Designing a minibinder for an actinomycete polyketide cyclase/dehydrase

This site asks a binder to do three kinds of chemistry at once: hydrogen bond to an exposed strand edge, cover the nonpolar surface beside it, and accommodate nearby acidic side chains. The target is a polyketide cyclase/dehydrase from Actinomycetes, and the binder is a 64-residue miniprotein.

Target sequence: MGILQVSSETAFPNKPAEVYDFVTDPRNWVRVYPGSEMIEGVEELPLRLGDEWHEAGTGPVRYTWRLITAVRPWRWVFQSVGKLAHSREDGSGGHDGIMTISYTFSCPGEDVTLFHRSMTVEVPKGSDLPPGLIGSFEPKYIDIYHSAVAKALNG

Starting binder sequence: MSDRRRQRVTLSLRLKDDNGEEQSAVIHRRKNLRTGEVEVEVEMPEPERNSPTFRRIVERLMRV

Here is the predicted structure of the unmutated complex.
């Protein structure tokens, strides 16, 4: 069994609800997150506990996400279980596992939001991590994401 | 020190090999948003036990 986790923290010069509403609308991910190419299944906002939506990324990357925590504007957690990243449409390839992404927002008081994001993947015993999955955790993608969100919110 | 002018990224790896032996590392990356300077620190509790393959994974994740 293996665990790979990346967490990040950055500040935005925005109120927590403004940051929360942008990053918790999955339809915005294709604008800001490298490799996010399509979001389907988001019909109305806000998303509610247990709602599911689908994300397609570069190549064969596919996720089905389920919302498991939503406390606006402070916390938003979603999860994908089963065939993770790099699965083919026929269910072949990829990793069996659990991927959890958690957003936490705090306001240190001055119209500034501290945005904490973590991504954790748990994989079965004896499973090698494919290079593509490891690549998804590279800090350069997090830098690009933070910069793109800041630009979308503030120009 | 909390600093609104910094980004922080922490990666934690804990991977067991086929013999059940654990290999682990923690990577801390901090970027000064005012200057663009990046600092990277790596912690490996037992680095001599880590395989060359595991070390290459860590090196990939350290890239700026």
């Amino acid at each position: 069994m293996g665990i790979l986790q990346v967490s990040s923290e950055t500040a935005f010069p925005n109120k927590p609800a403004e940051v929360y509403d942008f990053v918790t609308d999955p339809r915005n991910w294709v604008r800001v997150y490298p490799g996010s190419e399509m979001i389907e299944g988001v019909e109305e906002l806000p998303l509610r506990l247990g709602d599911e939506w689908h994300e397609a990324g570069t190549g064969p990357v596919r996720y089905t996400w389920r919302l498991i925590t939503a406390v606006r504007p402070w916390r938003w957690v979603f999860q994908s279980v089963g065939k993770l990243a790099h699965s083919r449409e026929d269910g072949s390839g990829g990793h069996d596992g659990i991927m959890t992404i958690s957003y936490t927002f705090s306001c240190p008081g001055e119209d500034v939001t501290l945005f904490h994001r973590s991504m954790t993947v748990e994989v079965p015993k004896g499973s090698d991590l494919p290079p593509g999955l490891i690549g998804s955790f590279e800090p350069k993608y997090i830098d690009i994401y933070h910069s793109a969100v800041a630009k979308a919110l503030n120009g | 020190m909390s600093d609104r002018r910094r980004q922080r990224v922490t990666l934690s790896l804990r991977l067991k090999d086929d013999n059940g032996e654990e290999q682990s590392a923690v990577i801390h990356r901090r970027k000064n948003l005012r200057t663009g300077e990046v600092e990277v620190e790596v912690e490996m509790p037992e680095p001599e036990r880590n395989s060359p393959t595991f070390r290459r994974i860590v090196e990939r994740l350290m890239r700026v």

Every structure and binding effect described here comes from computation rather than experiment.

At the start, binder Arg8, Thr10, Ser12 and Arg14 pair their backbones with target Glu9, Ser7, Gln5 and Ile3, respectively. Arg29, on the binder's second strand, forms a salt bridge with target Asp143, while the binder's helix rests Ile57 and Leu61 against target Ile134. Each design is made from, and compared with, the best one so far, called the template. Mutations are always in the binder, and target residues are identified as such.

Design 1. Problem: What happens when p.Arg8Ile in the first strand joins p.Ile57Pro and p.Leu61Phe in the helix? Solution: The design is predicted to bind far worse. In the template, Arg8 forms a salt bridge with target Glu9, Ile57 contacts target Ile134, and Leu61 covers target Ile134, Phe137 and Glu138. The mutant cannot be placed reliably, so its contacts are unknown. Proline lacks an amide hydrogen and may disrupt the helix, but the three effects cannot be separated.

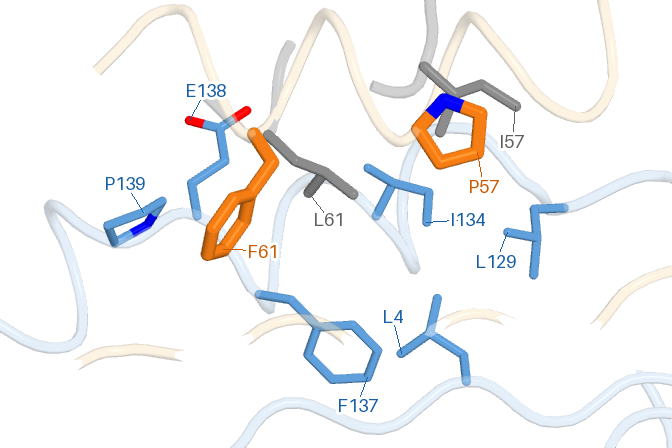
Mutations p.Leu61Phe and p.Ile57Pro, with old side chains in gray, new ones in orange, and target residues including Ile134, Phe137 and Glu138 in blue. Dashes in these pictures mark polar contacts in a single prediction; the description keeps to bonds found in a majority of the models.

Design 2. Problem: What does the loop mutation p.Lys16Val do? Solution: It is predicted to be neutral, and the template stays. Lys16 only grazes target Met1, whereas Val16 makes a backbone hydrogen bond with target Ile3. That bond does not involve the valine side chain and brings no evident net gain.

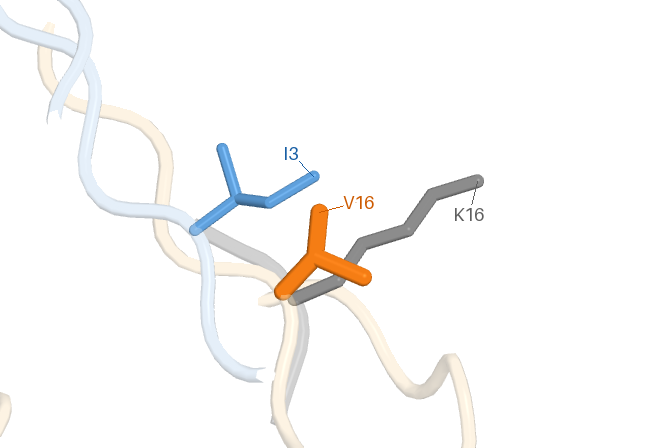
Mutation p.Lys16Val beside target Ile3, with the old binder overlaid on the new pose.

Design 3. Problem: How does p.Arg8Ile fare alone? Solution: This design is expected to be a stronger binder and becomes the template. Arg8 has both a backbone hydrogen bond and a salt bridge with target Glu9, which Ile8 hardly touches, so the contacts do not explain the gain. One possibility is that the beta-branched isoleucine favors the strand conformation in this setting.

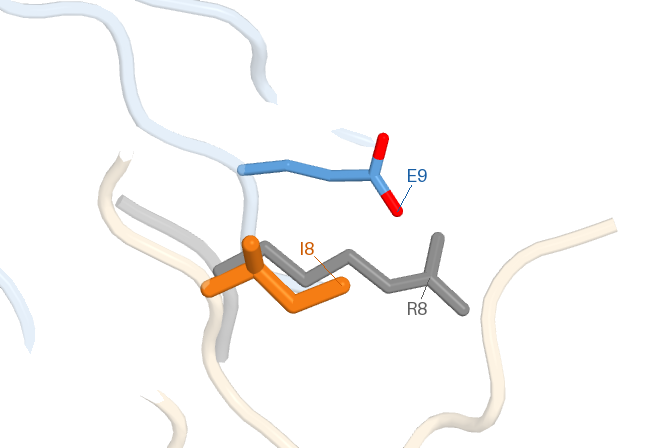
Mutation p.Arg8Ile beside target Glu9.

Design 4. Problem: What follows from p.Arg14Asp and p.Leu15Thr in the loop, with p.His28Phe in the second strand? Solution: The combination is inferior by the score and is dropped. Asp14 turns a faint contact with target Ile3 into a backbone hydrogen bond, but the smaller Thr15 only brushes target Leu129, where leucine packs. Position 28 has no lasting target contact with either side chain. The binder shifts and its Arg60 leaves target Ile134, so lost packing may outweigh the new bond.

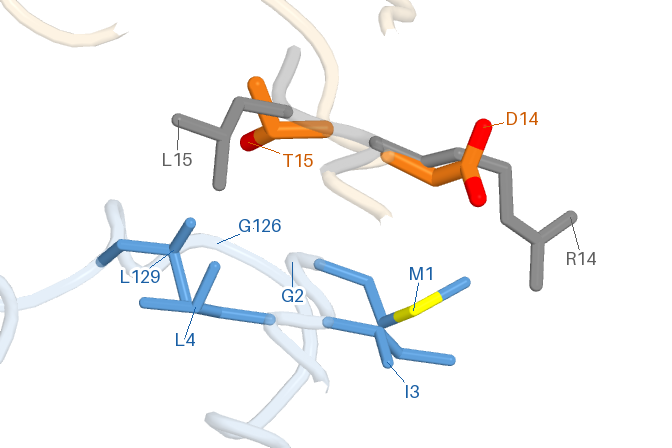
Mutations p.Arg14Asp and p.Leu15Thr with target Met1, Gly2, Ile3 and Leu129.

Design 5. Problem: What does p.Arg14Asp do by itself? Solution: It is predicted to be strongly deleterious, leaving the template unchanged. Asp14 again bonds to the backbone of target Ile3, which Arg14 scarcely reaches, so the contacts do not account for the loss. Reversing the charge may be unfavorable in this particular arrangement of the loop.

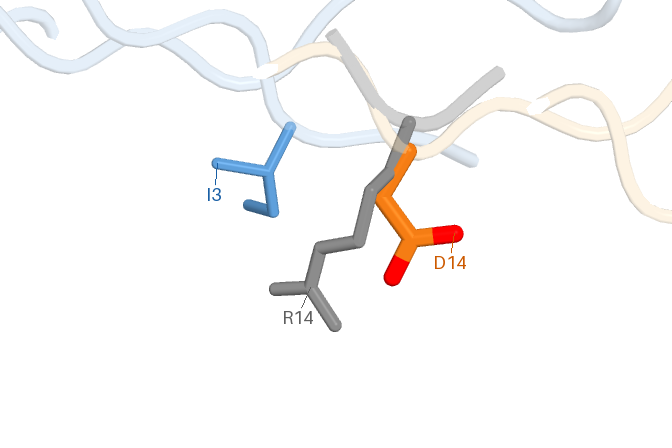
Mutation p.Arg14Asp beside target Ile3.

Design 6. Problem: How does the loop respond to p.Asp17Glu, which adds a methylene group and keeps the charge? Solution: The design is predicted to bind worse and is set aside. Neither residue holds a steady contact with the target, so the interface offers no explanation. The change may affect the loop's own shape.

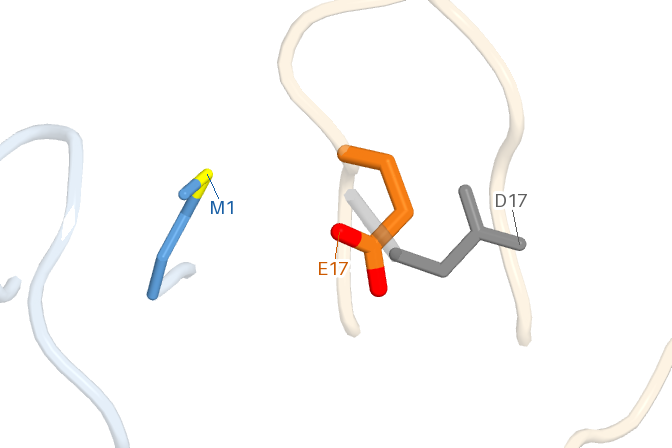
Mutation p.Asp17Glu with target Met1, the old binder overlaid on the new pose.

Design 7. Problem: What is the effect of p.Leu15Asn in the same loop? Solution: A weaker binder is expected, so leucine stays. Leu15 lies against target Leu129, while Asn15 merely skims target Met1 and Gly2. Binder Arg60 also loses its packing with target Ile134. A polar amide is probably a poor substitute in a contact between two leucines, despite its similar size.

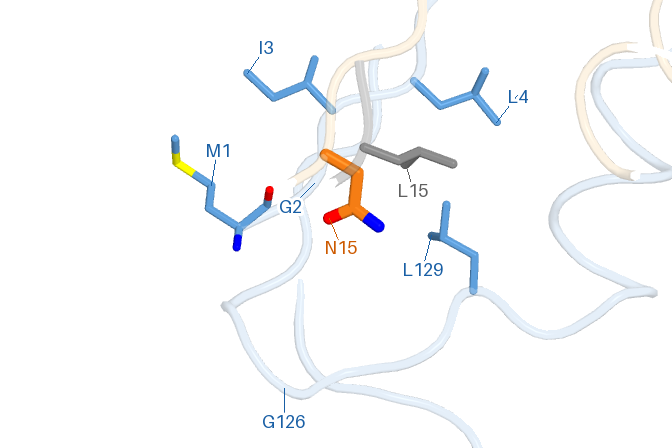
Mutation p.Leu15Asn with target Met1, Gly2 and Leu129.

Design 8. Problem: What comes of p.Leu13Glu at the end of the first strand? Solution: The design is far inferior by the score and is discarded. Leu13 touches target Leu4 only lightly, and the mutant has no dependable bound structure to compare. Placing a carboxylate in nonpolar surroundings may be costly, either to the interface or to the binder's fold.

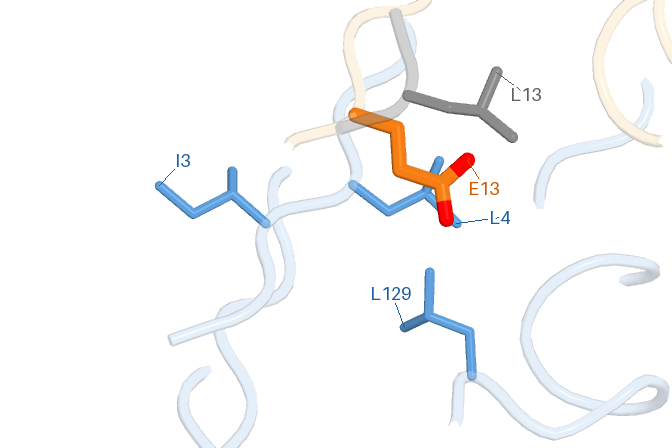
Mutation p.Leu13Glu with target Ile3, Leu4 and Leu129.

Design 9. Problem: What if the reversion p.Ile8Arg accompanies p.Leu15Thr and p.Lys16Pro in the loop? Solution: Together they are predicted to be neutral, and the template stands. Arg8 restores the backbone hydrogen bond with target Glu9, Thr15 gives up leucine's packing with target Leu129, and Pro16, like lysine, just brushes target Met1. The binder also shifts. Gains and losses may cancel, so the individual mutations need not be neutral.

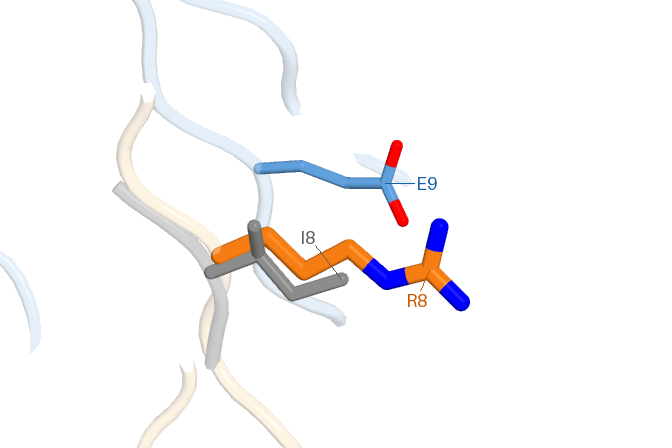
Mutation p.Ile8Arg beside target Glu9.

Design 10. Problem: What does p.Asp18Phe, an aromatic ring in the loop, change? Solution: It is predicted to be deleterious and is not kept. Asp18 has no stable target contact, and Phe18 reaches only the fringes of target Lys125 and Gly126. Although binder Gln7 gains packing with target Asp143, the ring probably finds too little cover to justify replacing a well-solvated charge.

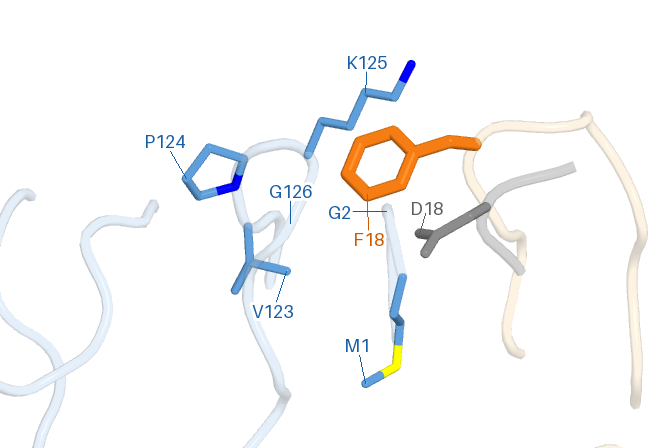
Mutation p.Asp18Phe with target Pro124, Lys125 and Gly126, the old binder overlaid on the new pose.

Design 11. Problem: How do p.Gln7Phe in the first strand and p.Leu15Thr in the loop fare together? Solution: The pair is expected to give a much weaker binder, so the template remains. Phe7 packs against target Thr10, Asp143 and His146, whereas Gln7 only grazes the latter two. However, Thr15 loses target Leu129, the binder moves, and Arg60 comes off target Ile134. These losses may outweigh the ring's contacts, though neither mutation is isolated.

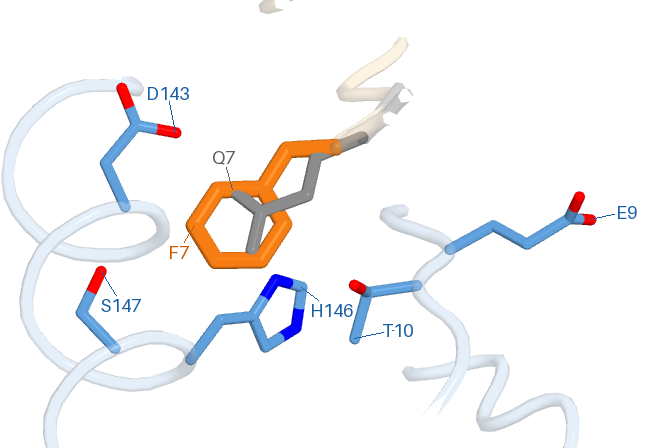
Mutation p.Gln7Phe with target Thr10, Asp143 and His146.

Design 12. Problem: What happens when p.Val9Asn, p.Thr10Ile and p.Leu11Met rewrite the middle of the first strand? Solution: Predicted binding is far worse, and none is kept. Ile10 gains backbone hydrogen bonding with target Ser7, Met11 trades a light touch on target Phe137 for packing with target Val6 and Pro139, and Lys16 bonds to the backbone of target Met1. Yet Asn9 only skims target Ile142, where valine packs, and Leu61 leaves target Ile134. A polar group facing nonpolar surface at position 9 is a plausible but unproven cause.

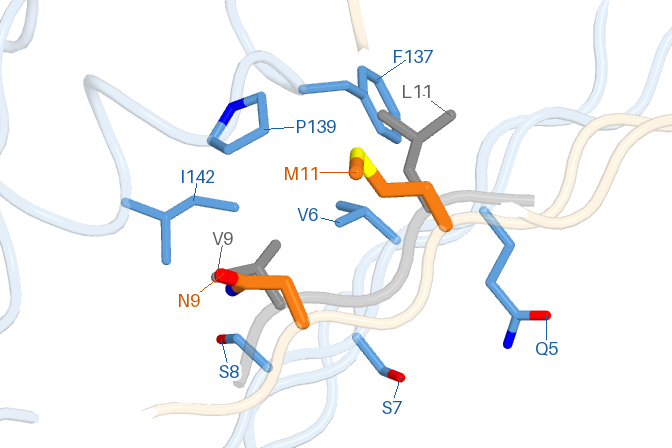
Mutations p.Leu11Met and p.Val9Asn with target Val6, Phe137, Pro139 and Ile142.

Design 13. Problem: What does p.Arg29Ile do in the second strand? Solution: By the score it is greatly inferior, and the template keeps arginine. Both side chains rest on target Pro139, but isoleucine cannot form the salt bridge with target Asp143. That charge pair appears to matter in this template.

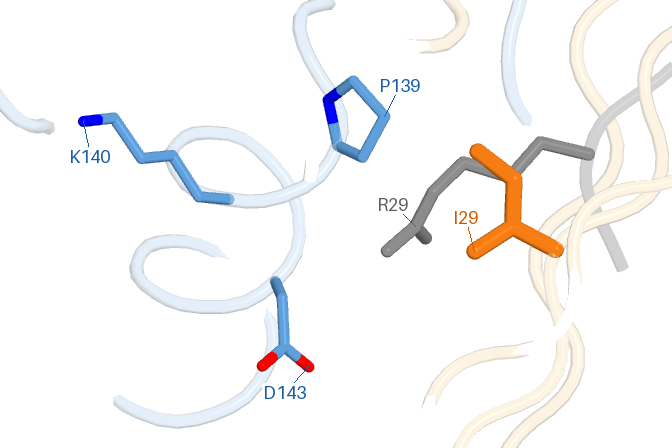
Mutation p.Arg29Ile with target Pro139, Lys140 and Asp143.

Design 14. Problem: What results from p.Arg4Asn and p.Gln7Tyr in the first strand, plus p.Leu61Met in the helix? Solution: The design is expected to be a weaker binder and is dropped. Asn4 loses arginine's slight contact with target Val112. Tyr7 replaces glutamine's glancing contacts with packing against target Thr10 and Asp143, and Met61 keeps target Ile134 while adding target Phe137 and Glu138. With packing apparently increased, the contacts do not explain the decline.

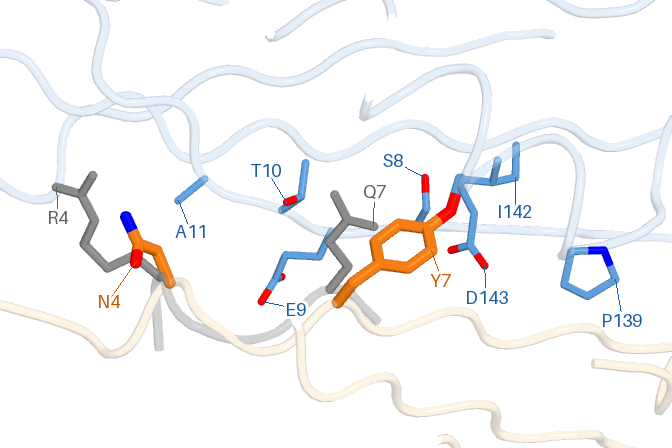
Mutations p.Gln7Tyr and p.Arg4Asn with target Glu9, Thr10 and Asp143.

Design 15. Problem: How do p.Ile8Arg, p.Lys16Pro and p.Arg29Ile behave in combination? Solution: The design is superior by the score, and all three enter the template. Arg8 regains its backbone bond with target Glu9, Pro16 lightly touches target Gly2 as well as Met1, and Ile29 keeps target Pro139 without the salt bridge. Binder Arg14 gains packing with target Ile3, while Arg60 loses target Ile134. Since p.Arg29Ile alone is predicted to be strongly deleterious, context evidently matters. Strand pairing and a loop stiffened by proline may compensate.

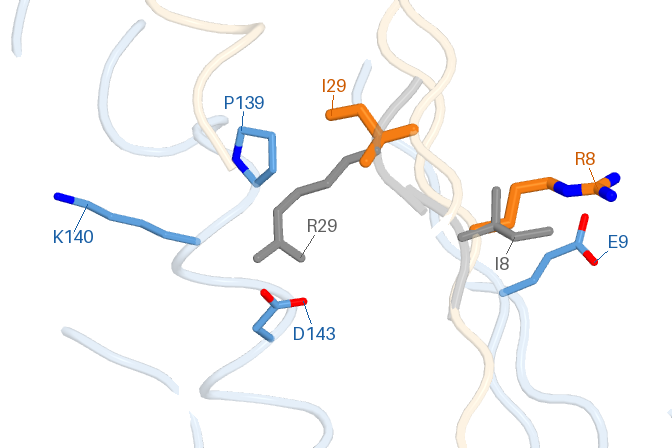
Mutations p.Ile8Arg and p.Arg29Ile with target Glu9, Pro139 and Asp143.

Design 16. Problem: What do p.Gln7Phe and p.Arg14Asp do on this template? Solution: They are predicted to be jointly beneficial and are carried forward. Phe7 exchanges glutamine's hydrogen bonds to target Asp143 and His146 for packing against target Ser8, Pro139, Ile142 and Asp143. Position 14 leaves target Ile3, and its aspartate contacts target Lys125 and hydrogen bonds to the backbone of target Gly126. The strand slides by two residues: Arg8 now pairs with target Ser7, Val9 leaves target Ile142, and Arg5 reaches target Thr10 and Asp143. This new register may be why the ring and the acid suit the site here, though neither can be credited alone.

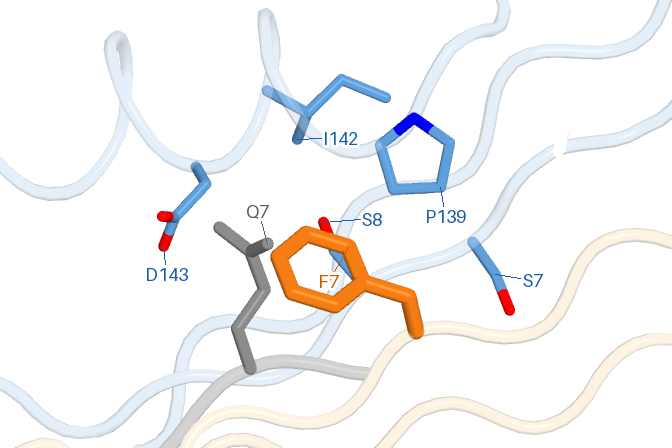
Mutation p.Gln7Phe with target Ser8, Pro139, Ile142 and Asp143, the old binder overlaid on the new pose.

Design 17. Problem: What is the effect of p.Arg8Thr with p.Val9Lys in the first strand? Solution: The design is predicted to bind much worse, and the template holds. Arg8 pairs with the backbone of target Ser7 and Val9 nestles against target Val6 and Pro139, but no trustworthy placement emerges for the mutant. Burying lysine's charge in that nonpolar spot is a likely cost, although the threonine may contribute.

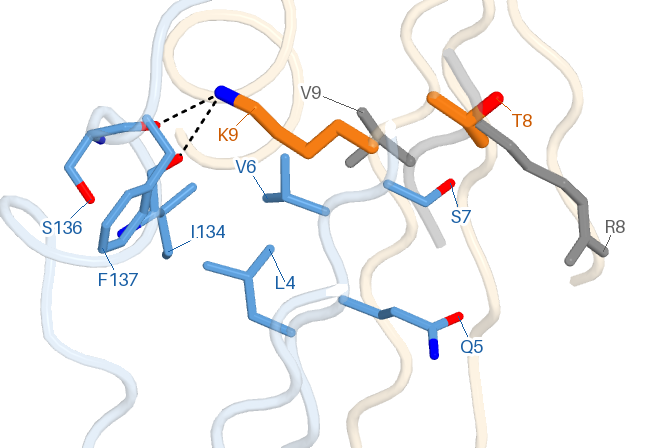
Mutations p.Val9Lys and p.Arg8Thr with target Gln5, Val6, Ser7 and Phe137.

The best overall is design 16, which differs from the start by p.Gln7Phe, p.Arg14Asp, p.Lys16Pro and p.Arg29Ile. It is predicted to bind far better than the starting binder, and its interface is modelled with confidence.

Final binder sequence: MSDRRRFRVTLSLDLPDDNGEEQSAVIHIRKNLRTGEVEVEVEMPEPERNSPTFRRIVERLMRV

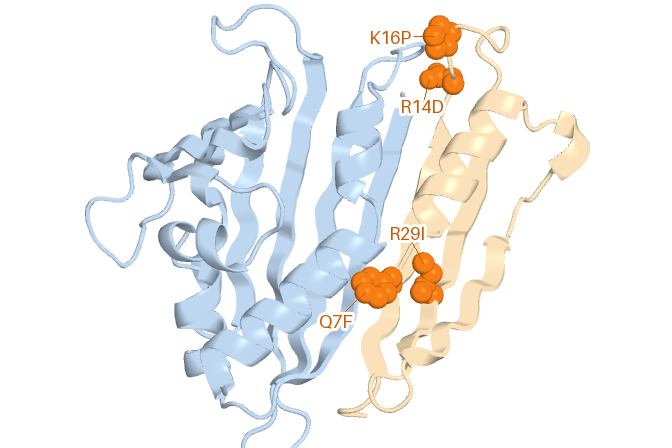
The whole final complex, with the target in pale blue, the binder in pale orange, and side chains that differ from the start as orange spheres.

The predictions favor a binder that extends the target's sheet, with Arg6, Arg8, Thr10 and Ser12 pairing through their backbones with target Glu9, Ser7, Gln5 and Ile3. Between and beside these positions they favor nonpolar side chains: Phe7 against target Pro139 and Ile142, Val9 against target Val6 and Pro139, and Leu13 against target Leu129. Ile29 also covers target Pro139, and Ile57 and Leu61 cover the patch around target Ile134. At the edges, binder Arg5 and Lys31 meet target Asp143, Arg6 meets target Glu9, and Arg60 meets target Glu138, while Asp14 and Pro16 engage the target loop from Lys125 to Asp128.

The predictions disfavor an acid at binder position 13 and, in the original register, asparagine at 15. Less certainly, because other mutations accompany them, they argue against polar or charged residues at 9 and proline at 57. Phe7, Asp14 and Ile29 each also appear in much inferior designs, so they are favored as parts of this combination and should not be assumed to help on their own.